Biochemist: The target is RsfS, a bacterial ribosomal silencing factor, and the binder is a nanobody, numbered sequentially along its chain.

Target sequence: MEVVEIAKIAQQALEDKMGEDIKVLDLKGISNIADYFVIASGNNVNHLRAMADEVEQKLFKVGVKLHHSEGYSVATWILLDFGNILVHLFNKEQREFYSLDHLWGDAKNV

Starting nanobody: QVQLQESGGGLVQAGGSLRLSCAASGSSSYRSFMGWYRQAPGKQREFVAISIGGLTNYAGSVKGRFTISRDNAKNTVYLQMNSLEPEDTAVYYCNVRPPESEYWGQGTQVTVSA

The predicted pose of the binder on its target:
Amino acid sequence: MEVVEIAKIAQQALEDKMGEDIKVLDLKGISNIADYFVIASGNNVNHLRAMADEVEQKLFKVGVKLHHSEGYSVATWILLDFGNILVHLFNKEQREFYSLDHLWGDAKNV
Amino acid sequence: QVQLQESGGGLVQAGGSLRLSCAASGSSSYRSFMGWYRQAPGKQREFVAISIGGLTNYAGSVKGRFTISRDNAKNTVYLQMNSLEPEDTAVYYCNVRPPESEYWGQGTQVTVSA
Repeated sequence: MEVVEIAKIAQQALEDKMGEDIKVLDLKGISNIADYFVIASGNNVNHLRAMADEVEQKLFKVGVKLHHSEGYSVATWILLDFGNILVHLFNKEQREFYSLDHLWGDAKNV
Repeated sequence: QVQLQESGGGLVQAGGSLRLSCAASGSSSYRSFMGWYRQAPGKQREFVAISIGGLTNYAGSVKGRFTISRDNAKNTVYLQMNSLEPEDTAVYYCNVRPPESEYWGQGTQVTVSA
């Protein structure tokens, strides 16, 4: 399975859980940490956790294992590391605070 | 616990360049936001530059003149400051933000003389 297809599955999982402002960013040529970032916003702690759970569950069903996660308990920023893909889930305050739309807008959208 | 050590500040004439370094030790993650903020006397601390995963962003006043970069193997972030202006005079602070934490350096003084 191509890495971009894995990123699209993560995107769909976030859409299924009503994630907001979902972006898939191509980092090839920019980063040697990951090939893609998948980012989304959520409304509250429970929403962010539900989004994270759905991404992990859908990727597990296609044989993609979660390597590492941070921030699930506080759930203002949840990071899911699947190796070549990092998923970033932010509450709206954190997404706006870092001016993340400007940062993500500089990378190539998929 | 992350500890941050900044270096590279100093006195420079307008039009000059400096390179700031911030080495993170202890628990650091290449997955974190790493960035630079600055505070001039009598002003609030303001955003300068940020990086995550190789993506970067800059305050409008420094874009095109400053470049943030990272050495993930050394857990170090750099700020290359070119075409310095007197208005860039400030204490520059390194900032590292993993998802549940935030760490600040003690700051390094940059003084740009006319």

Where do they meet?

Structural biologist: On a largely hydrophobic surface of strands and helices, bordered by polar loops. Every structure and outcome here is a model's prediction, with no binding measured.

Biochemist: How does the first trial, I52→Y with G53→D in CDR2, stack up against the starting design?

Structural biologist: Ahead on predicted binding, so it becomes the parent sequence, the best so far. Y52 keeps isoleucine's contacts with target F37 and W77 and also reaches H88. Glycine offered only a backbone hydrogen bond to target S31, whereas D53 bonds to S31 and N32 and rests against I33. Either edit could be responsible.

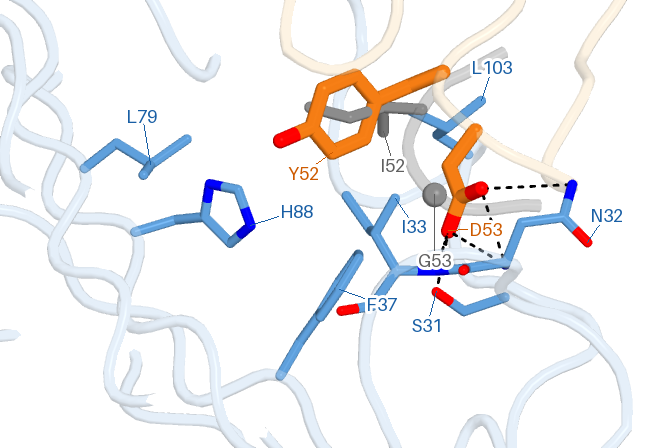
I52→Y and G53→D near target S31, N32, F37 and H88, with old side chains gray, new ones orange and target residues blue. Throughout, dashed lines are the polar contacts of just the one model drawn; a bond that most other predictions lack is treated as absent in the text.

Biochemist: Does L55→F with N57→D, also in CDR2, bind less or more avidly than the parent sequence?

Structural biologist: Less avidly, the model predicts. F55 adds target L27 to leucine's contacts with I30, L103 and W104. D57 gains a hydrogen bond to target H102 but leaves L103. Elsewhere, binder F33 loses target F90, though the contacts reveal no clear cause.

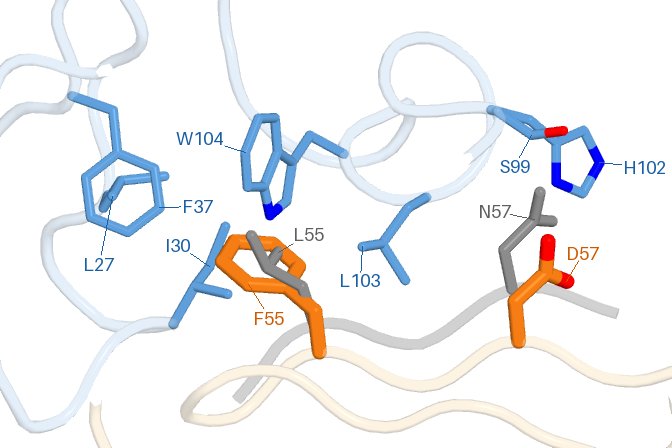
L55→F and N57→D near target L27, I30, H102 and L103.

Biochemist: How do D53→H and G54→I alter recognition?

Structural biologist: Predicted recognition worsens greatly. I54 meets target I30 and S31, where glycine only grazed I30, but binder L55 loses I30. H53 touches only target I33, and forfeiting aspartate's hydrogen bonds is plausibly costly.

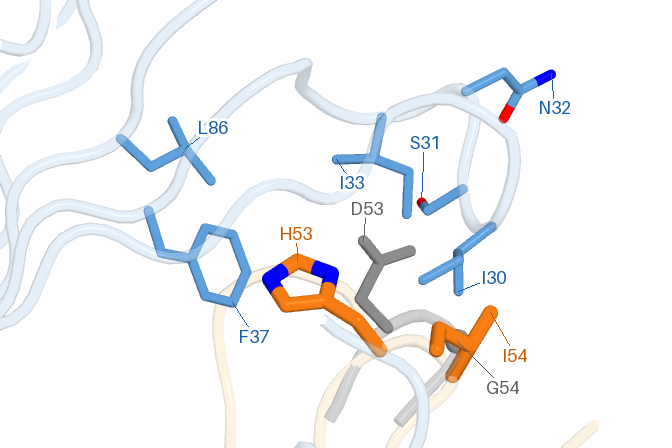
D53→H and G54→I near target I30, S31, N32 and I33.

Biochemist: Would D53→N, N57→R and, in CDR3, E102→S compromise the binder's hold?

Structural biologist: Probably, and severely. The model cannot place this variant reliably, so I have no new contacts to read. The edits disturb links to target S31, N32, H102 and Y98, and arginine might suit H102 poorly.

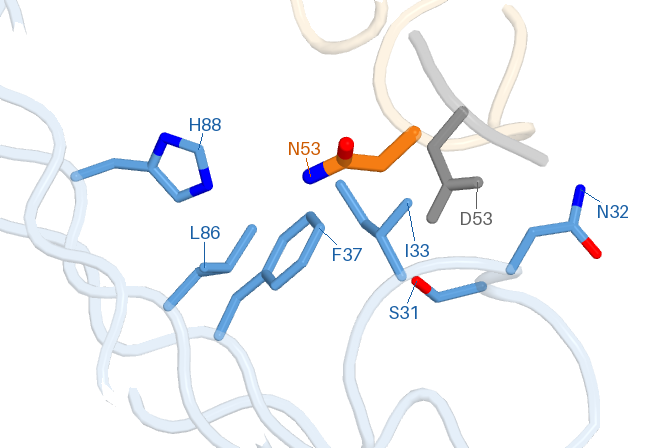
D53→N, laid onto the parent's pose, near target S31, N32 and I33.

Biochemist: What would you expect from R31→L in CDR1 with R97→F in CDR3?

Structural biologist: Much weaker binding, probably. R31 formed salt bridges with target E70 and D81, while L31 finds no stable partner. Binder F97 lies against target W77 and Y98 but gives up arginine's hydrogen bonds to T76, Q94 and Y98. Losing both polar networks together may be too much here.

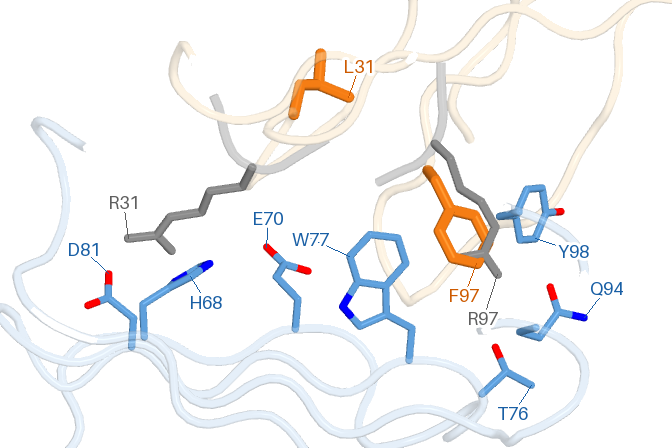
R31→L and R97→F near target E70, W77, D81 and Y98.

Biochemist: True or false: with L55→M and R97→D, the nanobody no longer binds as well as the parent sequence.

Structural biologist: True, by a wide predicted margin, and no dependable pose emerges. Methionine is still hydrophobic, but aspartate reverses the charge and shortens the reach toward target T76, Q94 and Y98, so I suspect it more.

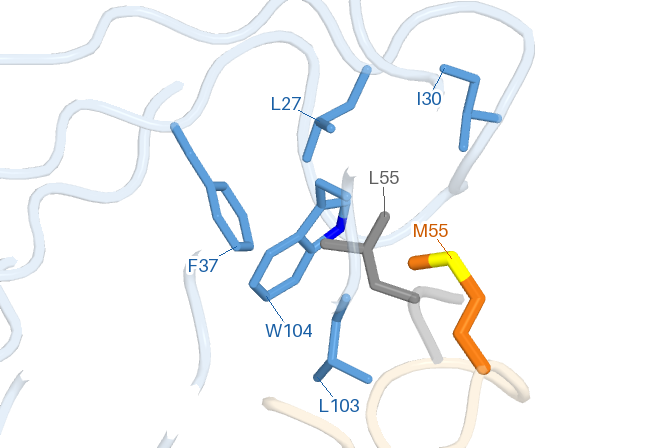
L55→M near target L27, I30, L103 and W104.

Biochemist: How does F33→D in CDR1 with P99→D in CDR3 compare?

Structural biologist: Far behind in the prediction, with its placement uncertain. Binder F33 sat among target W77, F90, L100 and L103, and P99 against E70, W77 and L79. Burying carboxylates there, one beside a glutamate, should be expensive.

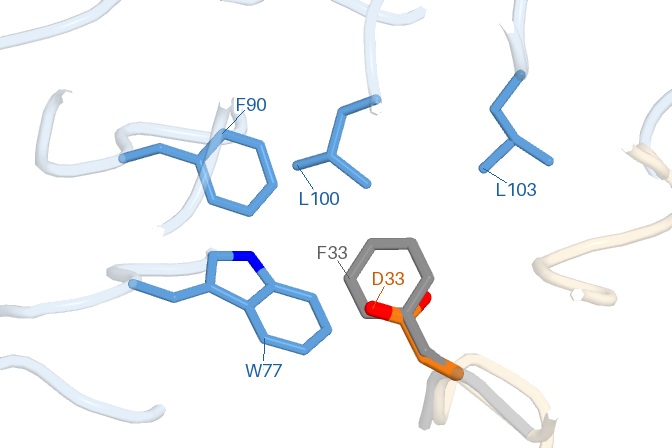
F33→D, laid onto the parent's pose, near target W77, F90, L100 and L103.

Biochemist: Is binding less or more avid with F33→I and N57→L?

Structural biologist: Much less avid, as modelled. L57 touches target H102 and L103 just as asparagine did. Binder I33 keeps target W77 and L100 but loses F90 and L103, suggesting that hydrophobicity alone cannot replace the ring.

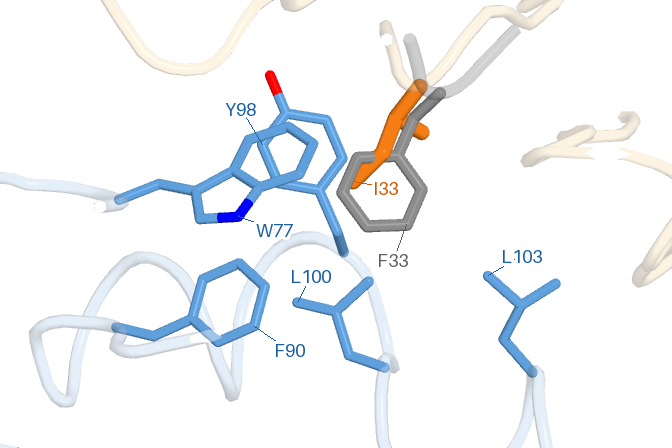
F33→I near target W77, F90, L100 and L103.

Biochemist: What do F33→I, Y52→M and G54→F do to recognition?

Structural biologist: It deteriorates sharply in the model. Binder I33 retains only target W77, while M52 trades W77 for L103 and W104. F54 reaches target I30 and S31, but binder D53 and L55 lose contacts there, perhaps through crowding.

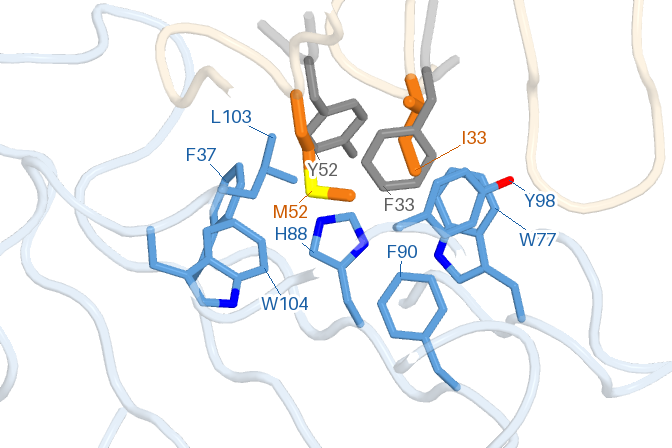
Y52→M and F33→I near target F37, W77, H88 and F90.

Biochemist: Would L55→F, R97→F and P98→T compromise the hold?

Structural biologist: Unlikely; it is predicted to tighten, making this the parent sequence. F55 again adds target L27. Binder F97 exchanges arginine's hydrogen bonds for packing against target W77, F90, Q94 and Y98, a largely aromatic patch that should suit a ring. T98, like proline, only brushes target W77. Both phenylalanines appeared in losing trials, so their context seems to matter.

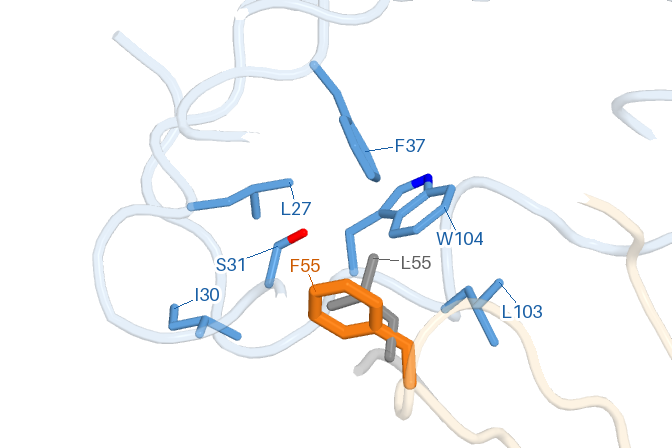
L55→F near target L27, I30, L103 and W104.

Biochemist: What should I expect from R31→L with N57→D?

Structural biologist: Stronger binding, probably, and the parent sequence takes both. L31 surrenders the salt bridge to target D81 but keeps L79 and adds I33, fitting neighbours for leucine. D57 hydrogen-bonds to target H102, this time retaining L103, and binder Y52 gains a bond to target H88. I cannot divide the credit.

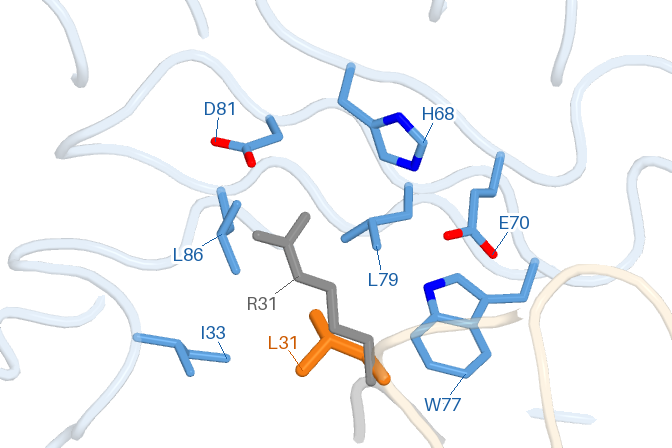
R31→L near target I33, L79 and D81.

Biochemist: True or false: F33→P, D53→H and T98→N leave it binding less well than the parent sequence.

Structural biologist: True; predicted binding falls steeply, and the pose is unresolved. Position 98 contributed little contact, but proline removes the ring beside target W77 and F90, and histidine replaces the aspartate bonded to target S31 and N32.

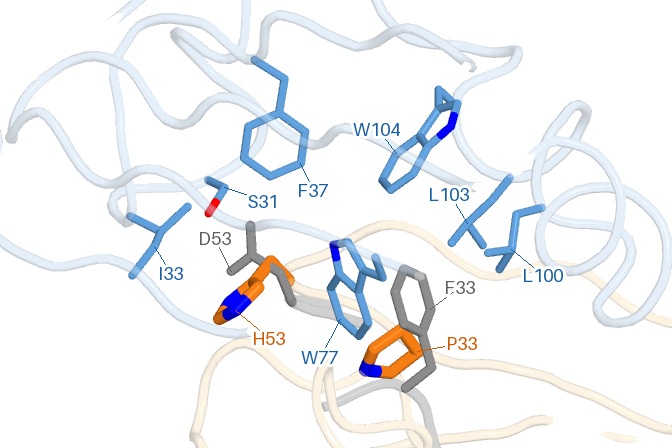
F33→P and D53→H near target S31, I33, W77 and L100.

Biochemist: Where does the variant with S29→Y in CDR1, F33→I and F97→I stand?

Structural biologist: Far behind on computed binding. Y29 loses serine's hydrogen bond to target E70 and gains nothing lasting. Binder I33 keeps just target W77 and L100, and I97 just W77. Both lose target F90, so the smaller side chains probably underfill the interface.

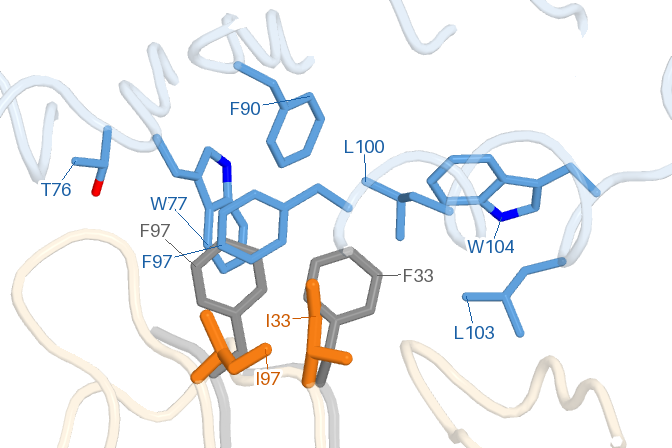
F33→I and F97→I near target W77, F90, L100 and L103.

Biochemist: Does F33→W with P99→I bind less or more avidly?

Structural biologist: Far less avidly, by prediction, with no trustworthy pose to inspect. Tryptophan may be too bulky for phenylalanine's space between target W77 and L103, or losing the proline beside target E70 and W77 may reshape CDR3.

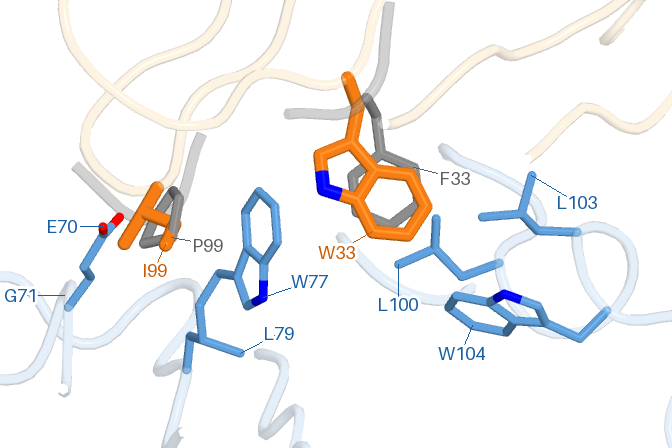
F33→W and P99→I near target E70, W77, L100 and L103.

Biochemist: How does recognition change with Y52→W and N95→T?

Structural biologist: The model has it worsening greatly. W52 gains target I33 and L86 but loses W77 and H88, hydrogen bond included. In CDR3, T95 drops asparagine's bond to target Y98, possibly because it is shorter.

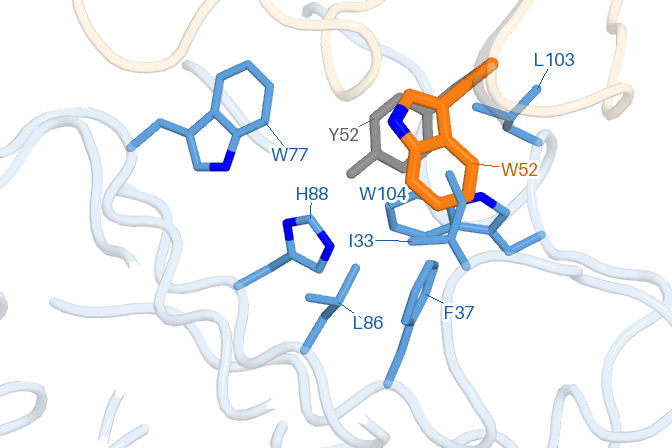
Y52→W near target I33, W77, L86 and H88.

Biochemist: Would F33→I, I50→V and E102→Q compromise the hold?

Structural biologist: Yes, the prediction is weaker. Binder I33 retains target W77, F90 and L100 but loses L103 and W104. V50, in CDR2, no longer reaches target Y98, and Q102 keeps glutamate's bond to Y98 but not to Q94. These losses probably add up.

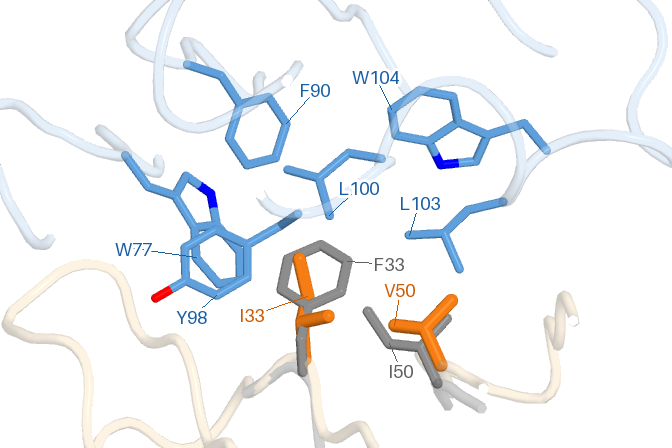
F33→I and I50→V near target W77, Y98, L103 and W104.

Biochemist: What would you expect of L31→F with P99→L?

Structural biologist: Weaker binding, likely. F31 adds target W77, and L99 adds target G71, I78 and L79. Yet binder N95 and E100 lose hydrogen bonds to target Y98 and G71, so the extra bulk may displace CDR3.

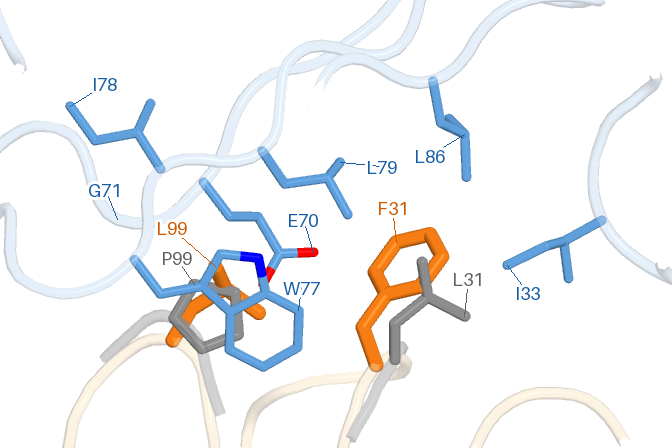
P99→L and L31→F near target G71, W77, I78 and L79.

Biochemist: Which design comes out best overall?

Structural biologist: The one carrying R31→L, I52→Y, G53→D, L55→F, N57→D, R97→F and P98→T. Its modelled interface is confident, and its predicted binding far exceeds that of the starting design.

Final sequence: QVQLQESGGGLVQAGGSLRLSCAASGSSSYLSFMGWYRQAPGKQREFVAISYDGFTDYAGSVKGRFTISRDNAKNTVYLQMNSLEPEDTAVYYCNVFTPESEYWGQGTQVTVSA

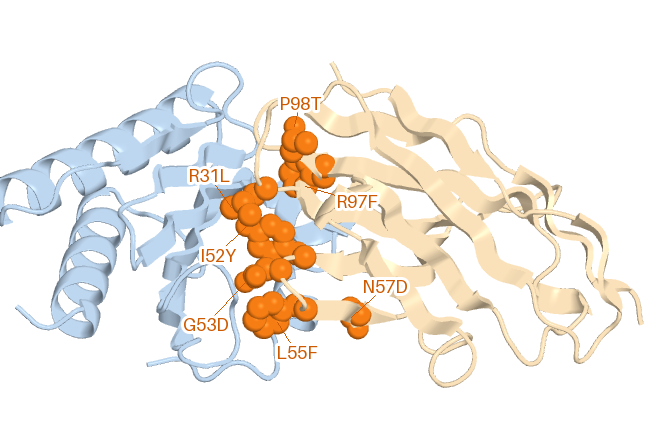
The final complex, with the target pale blue, the binder pale orange and side chains differing from the start as orange spheres.

Biochemist: So what does this target want?

Structural biologist: The predictions favor an aromatic core: binder F33 and F97 against target W77 and F90, Y52 against target F37 and H88, and F55 against target L27, I30 and W104. Binder L31 covers target I33 and L79. Around these, they favor hydrogen bonds from binder D53 to target S31 and N32, D57 to target H102, and N95 and E102 to target Y98.

They disfavor replacing binder F33, Y52, D53 or P99, enlarging G54, or putting aspartate or isoleucine at position 97. Those verdicts all come from combined edits, so each is an inference, and extra contacts do not guarantee better predicted binding.